Fitting a minibinder to a phage tail assembly chaperone

An arginine stands at one edge of the binding site on this phage tail assembly chaperone from Roseovarius, placing a positive charge beside a stretch of leucines, glycines and alanines. Facing it is a helical minibinder of 64 residues. All structures and binding effects described here are computed, and it would take experiments to confirm them.

Target sequence: MTSFRFNPRPTTWVTVRLNVPAEDGPQVQTFRAKFLILPQEERNRLGTLDGKAGLEQVWLDWQEIADVDGKPIPYSDALRAELLEFDYVLLGVADAYARAMMGIEAKN

Starting binder: MEKFSSDTFDGALVVVVLKILIKLGIIDEETAEEILRKVDSGEISPEEALERLIDLYWEWAAKQ

Predicted complex (target, then binder):
Amino acid sequence: MTSFRFNPRPTTWVTVRLNVPAEDGPQVQTFRAKFLILPQEERNRLGTLDGKAGLEQVWLDWQEIADVDGKPIPYSDALRAELLEFDYVLLGVADAYARAMMGIEAKN
Amino acid sequence: MEKFSSDTFDGALVVVVLKILIKLGIIDEETAEEILRKVDSGEISPEEALERLIDLYWEWAAKQ
Repeated sequence: MTSFRFNPRPTTWVTVRLNVPAEDGPQVQTFRAKFLILPQEERNRLGTLDGKAGLEQVWLDWQEIADVDGKPIPYSDALRAELLEFDYVLLGVADAYARAMMGIEAKN
Repeated sequence: MEKFSSDTFDGALVVVVLKILIKLGIIDEETAEEILRKVDSGEISPEEALERLIDLYWEWAAKQ
């Protein structure tokens, strides 16, 4: 039996799905992202004019991002910012965050 | 495109997704302005907007 434990800054790991450009055409690839889960009022309190900057406030960590040789690339704030400059990364991260935090249902 | 902005986290996420979809040619600027206007007025929620936009993106990606 597990009693309720309130964490005011809950986090969760979710799968990010990316449509990655490649020489042979786009390819679906995935990684795991750790997101800060905030209720809507807390998200609105963050207040931002820039969706990239907004995602950087809630994307805290990752696993399963690797270089071209398959070597894991550890999380860093600097690389997170670089990754979000790619539209296909930003869309995939935004999609994953919206489903995890806003309750968007993948109805299929 | 320069008129797309939002003061809230959820709206800013809608905005950045809209801008990318315009760049990809998936939606036009007039359609994006209408969607953002509906989000800002509360006619649709940011969640509804994101769901529709992300669905359009993946449908488009599946055809590439």

That arginine is the target's Arg43. The binder's first helix runs from there to target Asp87, while its third helix reaches the target strand around Asn19. Each mutant carries a pair of binder edits and is compared with the reference, the best design so far, which begins as the starting binder.

The first mutant is Phe9→Gln + Leu50→Met. Phe9, on the first helix, nestles among target Arg43, Leu46, Gly54, Val58 and Tyr97, while Leu50, on the third, rests against target Met102. By the model, this mutant is far less likely to bind. Gln9 leaves the pocket for target Gln40, Met50 only grazes the surface, and binder Val17 loses target Leu91. A polar amide probably suits the largely nonpolar pocket poorly, though either edit could contribute.

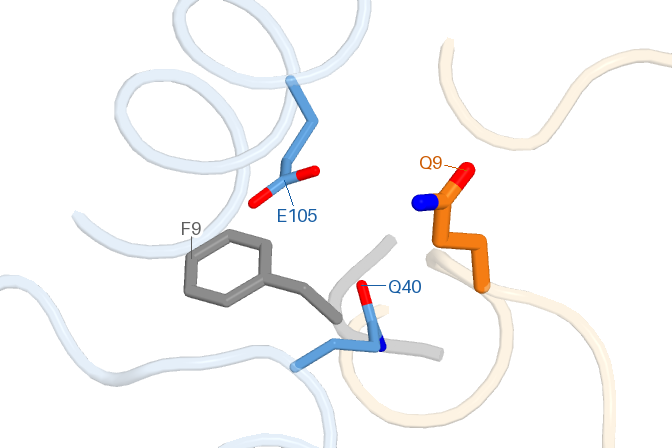
Phe9→Gln near target Gln40 and Glu105, with the old binder overlaid on the new pose, the old side chain gray, the new one orange and target residues blue. The close-ups each come from a single predicted structure, whose polar contacts are dashed; the text goes by what most predictions agree on, which may be fewer bonds.

Lys23→His + Trp58→Tyr changes a first-helix lysine that forms a salt bridge with target Asp87 and a third-helix tryptophan lying across target Arg17, Leu18 and Asn19. Predicted binding becomes much less likely. His23 scarcely reaches Asp87, and Tyr58 keeps only Asn19. A short, mostly neutral histidine and a smaller ring plausibly weaken two separate anchors.

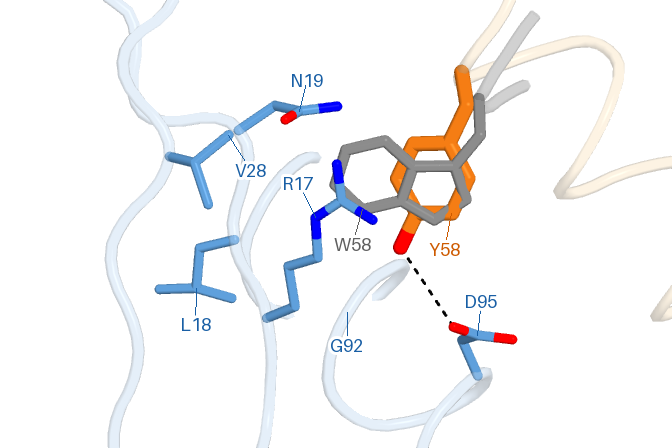
Trp58→Tyr beside target Arg17, Leu18, Asn19 and Val28.

Phe9→Tyr + Glu51→Val adds a hydroxyl to the pocket ring and replaces a third-helix glutamate that touches target Ile104. The model finds this pair less likely to bind. Tyr9 hydrogen-bonds to the target backbone at Gly47 and Gly54 but gives up Val58 and Tyr97, while Val51 meets target Arg99 and Met102. The new bonds may not repay the lost nonpolar packing.

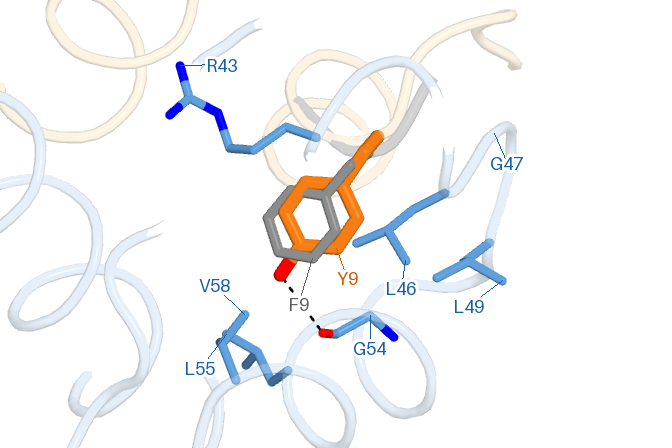
Phe9→Tyr among target Arg43, Leu46, Gly47, Gly54 and Val58.

In Thr8→Asn + Ala12→His, the old loop threonine brushes target Asn44 and Thr48, and the first-helix alanine sits against Thr48. The computed chance of binding falls sharply. Asn8 leans on Asn44, and His12 contacts target Gly47 and hydrogen-bonds to the backbone of Leu49 and Asp50. These added contacts do not explain the loss, although fitting a bulky ring here might strain the target's loop.

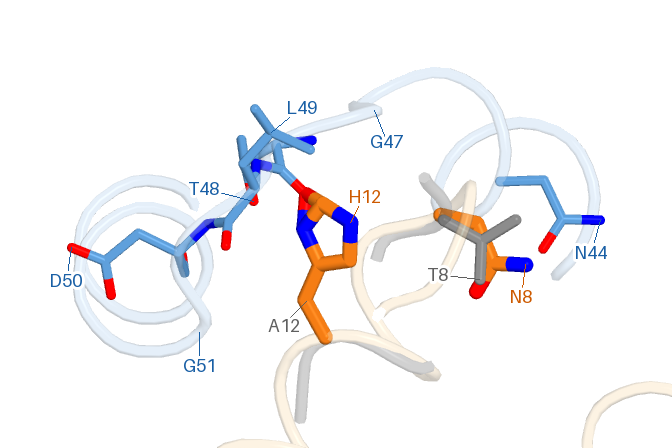
Ala12→His and Thr8→Asn by target Asn44 and the stretch from Gly47 to Gly51.

Leu18→Lys + Lys23→Arg alters a first-helix leucine with no lasting target contact, along with the partner of target Asp87. This mutant is less likely to bind, by the model. Arg23 keeps the salt bridge and Lys18 stays off the target, so the cost may come from putting a charge where the binder's own fold prefers leucine.

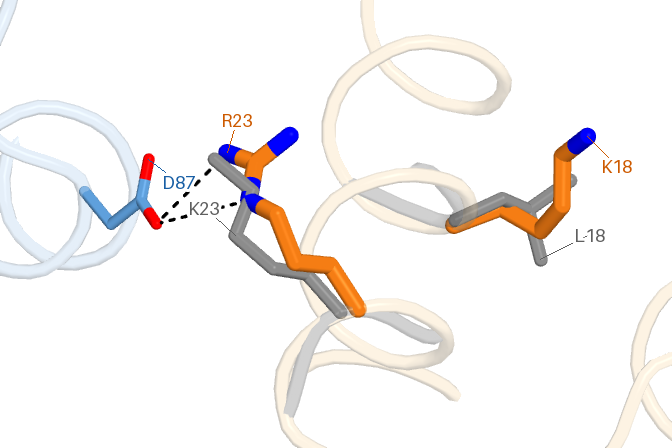
Lys23→Arg and Leu18→Lys, with target Asp87.

Phe9→Leu + Asp10→Glu edits the pocket residue and its neighbor, which pairs with target Arg43 and touches Met102. The modelled likelihood of binding stays about the same, so the reference stands. Leu9 retains target Leu46, Gly54, Val58 and Tyr97 and makes a backbone hydrogen bond with Arg43, while Glu10 keeps the salt bridge. The pocket apparently does not require an aromatic ring.

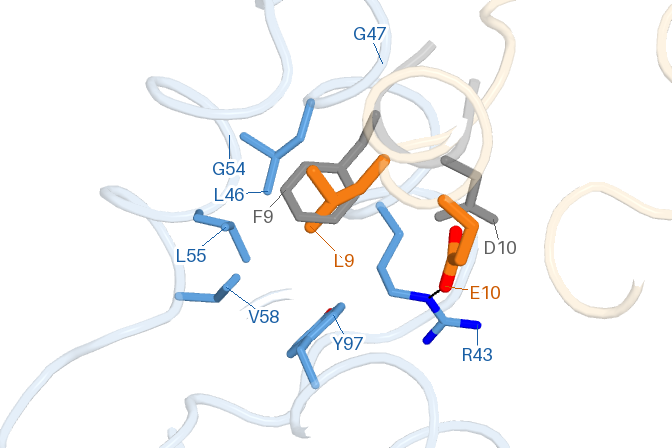
Phe9→Leu and Asp10→Glu among target Arg43, Leu46, Val58 and Tyr97.

Lys3→Glu + Ile35→Val involves the opening loop and the second helix, where neither residue holds onto the target. Binding is predicted to be less likely. The replacements also stay clear of the target, and the contacts offer no explanation.

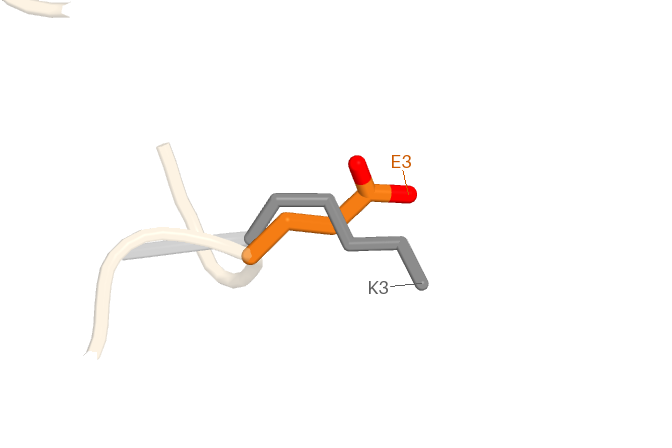
Lys3→Glu, with no target residue close enough to draw.

Thr8→Ser + Val16→Ser trims the loop threonine near target Asn44 and Thr48 and replaces a first-helix valine resting on target Gly51 and Leu90. The model makes this mutant more likely to bind, and it becomes the reference. Ser16 hydrogen-bonds to the Gly51 backbone, while Ser8 remains a light contact. Binder Asp7 also gains a backbone hydrogen bond with target Thr48, and binder Leu13 reaches Gly51. A small hydroxyl seems well suited to the exposed backbone of a glycine, though the two edits share the credit.

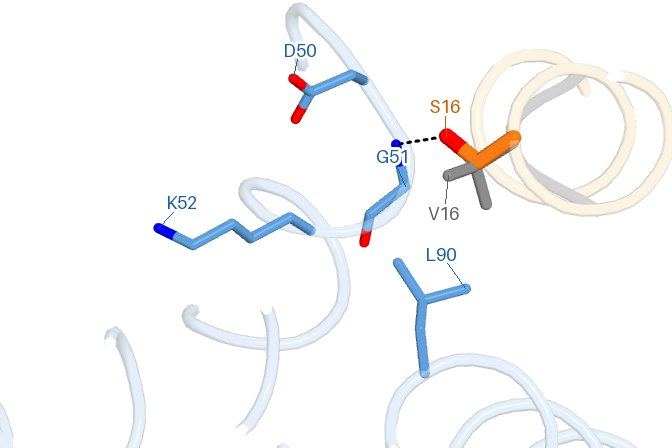
Val16→Ser next to target Asp50, Gly51, Lys52 and Leu90.

With both serines carried forward, Ile20→Phe + Tyr57→Val changes a first-helix isoleucine set against target Asp87, Leu90 and Leu91 and a third-helix tyrosine covering target Asn19 and Leu91. The result is far less likely to bind, according to the model. No reliable bound arrangement emerges, so crowding by the new ring or loss of the old one can only be a guess.

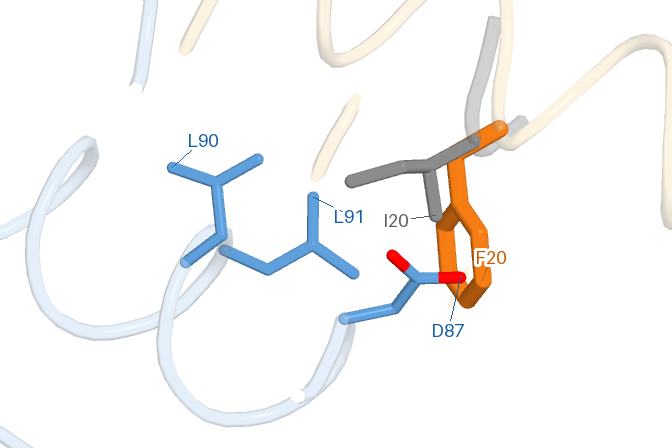
Ile20→Phe with target Asp87, Leu90 and Leu91.

Leu50→Ile + Tyr57→Ser reshapes a leucine that now touches target Ala98 and removes the same tyrosine ring. The model sees binding as about equally likely, and neither edit is kept. Ile50 holds Ala98, Ser57 loses the target, and new contacts join binder Leu21 to target Leu91 and binder Glu47 to target Ala98 and Met101. Either the tyrosine is dispensable or these gains offset its loss.

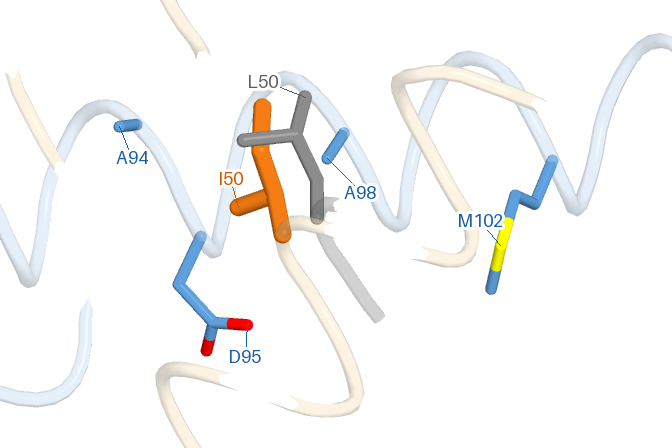
Leu50→Ile facing target Ala94, Asp95, Ala98 and Met102.

Asp7→Thr + Tyr57→Gln replaces the loop residue bonded to target Thr48 and the tyrosine over target Asn19 and Leu91. Binding comes out less likely in the model. Thr7 loses the backbone bond, and Gln57 keeps only Leu91. Since an earlier mutant tolerates serine at binder position 57, the loop may account for part of the cost.

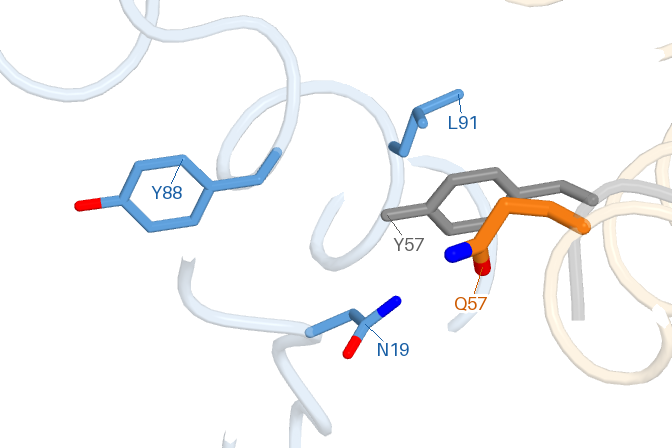
Tyr57→Gln near target Asn19, Tyr88 and Leu91.

Asp10→Arg + Tyr57→Leu swaps the salt-bridge partner of target Arg43, together with that tyrosine. By the model, binding is much less likely. Arg10 puts a positive charge beside Arg43, Leu57 retains only target Leu91, and binder Ile20 slips off target Leu90. Turning attraction into repulsion is the likeliest cause.

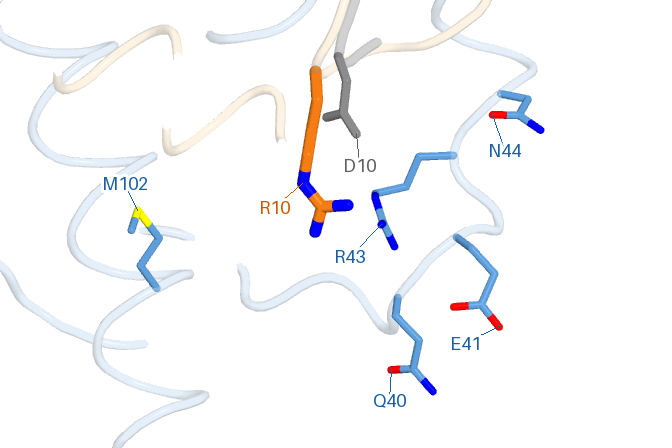
Asp10→Arg beside target Gln40, Arg43, Asn44 and Met102.

Ile20→Met + Lys23→Ala changes two residues that meet target Asp87, one by packing and one by charge. The predicted likelihood of binding drops steeply. Met20 keeps the isoleucine's partners, but Ala23 cannot reach the target. As with histidine at this position, the missing salt bridge is a plausible reason, though methionine's flexibility could add to it.

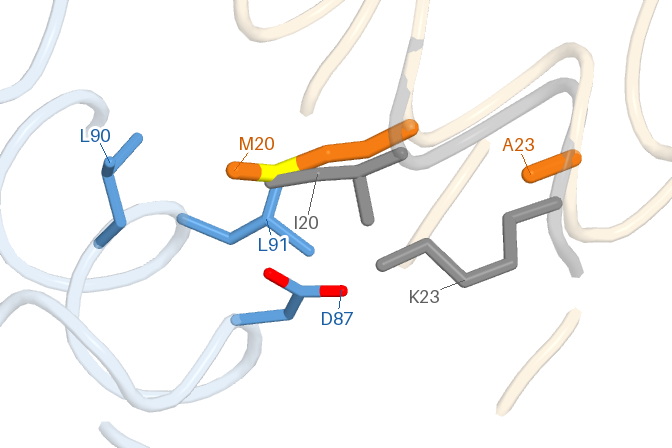
Ile20→Met and Lys23→Ala opposite target Asp87, Leu90 and Leu91.

Asp7→Phe + Tyr57→Leu returns to the backbone link with target Thr48 and the ring on target Asn19 and Leu91. The model rates this mutant less likely to bind. Phe7 preserves the link, while Leu57 loses Asn19. That loss, or a greasy ring replacing a polar loop residue, may be responsible.

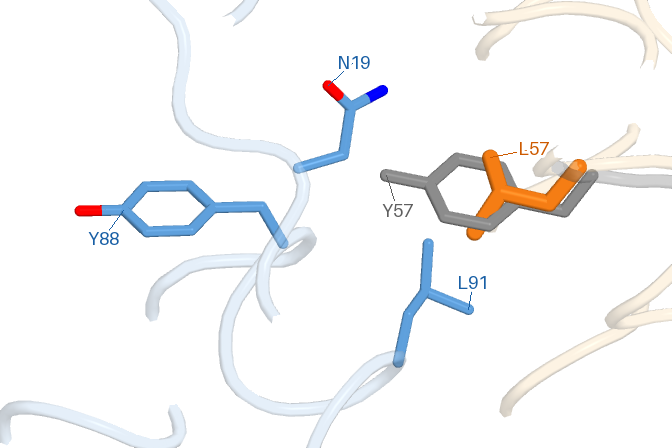
Tyr57→Leu near target Asn19, Tyr88 and Leu91.

Phe9→Glu + Ala61→Glu replaces the pocket phenylalanine and a third-helix alanine that skims target Asn19. Computed binding is far less likely. Glu61 settles against Asn19, but Glu9 abandons the pocket, only brushing target Asn44 and Gly47, and binder Asp7 loses its bond to target Thr48. Burying a charge in this pocket is probably too costly, which echoes the glutamine mutant.

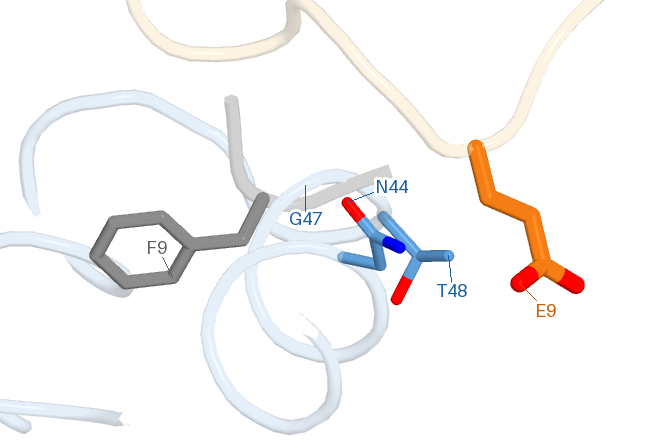
Phe9→Glu near target Asn44, Gly47 and Thr48, with the old binder overlaid on the new pose.

Phe9→Leu + Leu50→Ile edits the pocket residue and the leucine on target Ala98. This mutant is more likely to bind, by the model, and takes over as the reference. Leu9 fits against target Leu46, Gly54, Gln57 and Tyr97 and forms backbone hydrogen bonds with Arg43 and Leu46. Ile50 spans target Ala94 and Ala98, while binder Ser8, Asp10 and Leu13 gain packing. The smaller pocket residue may let the helix sit closer. Each edit has appeared in a neutral pair, so neither earns the credit alone.

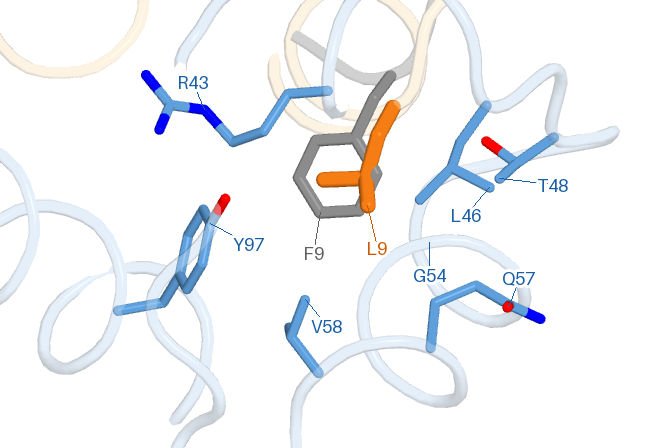
Phe9→Leu among target Arg43, Leu46, Gly54, Gln57 and Tyr97.

The best design overall carries Thr8→Ser + Phe9→Leu + Val16→Ser + Leu50→Ile. Its interface is confidently predicted, and the model finds it more likely to bind than the starting binder.

Final binder: MEKFSSDSLDGALVVSVLKILIKLGIIDEETAEEILRKVDSGEISPEEAIERLIDLYWEWAAKQ

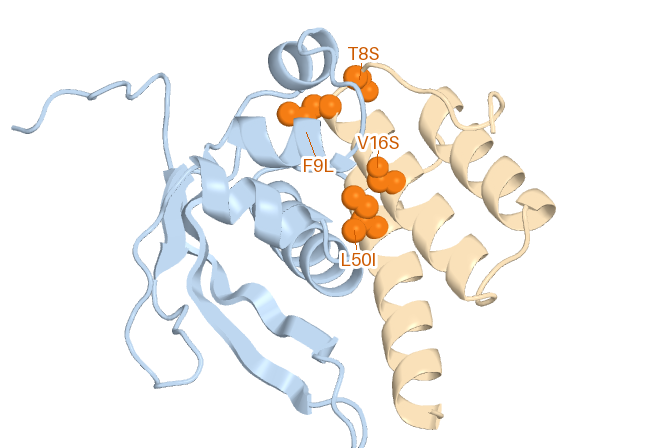
The whole final complex, with the target pale blue, the binder pale orange and side chains that differ from the start as orange spheres.

Because the edits come in pairs, lessons about single positions remain inferences. The predictions favor a nonpolar side chain at binder position 9, with leucine in the best design, to fill the pocket by target Leu46 and Tyr97. They favor complementary charges at both ends of the first helix: an acid at 10 for target Arg43 and lysine at 23 for target Asp87. Between these, small residues suit the backbone around target Gly51, with alanine at 12 and serine at 16.

The favored design also covers the target helix from Leu90 to Ala98 with binder Leu13, Val17, Ile20, Leu21, Ile50 and Ile54, and lays Trp58 across the target strand, with Tyr57 a less certain contributor. The predictions argue against polar or charged residues at binder position 9, a positive charge at 10, bulky rings at 12 or 20, and giving up the salt bridge at 23.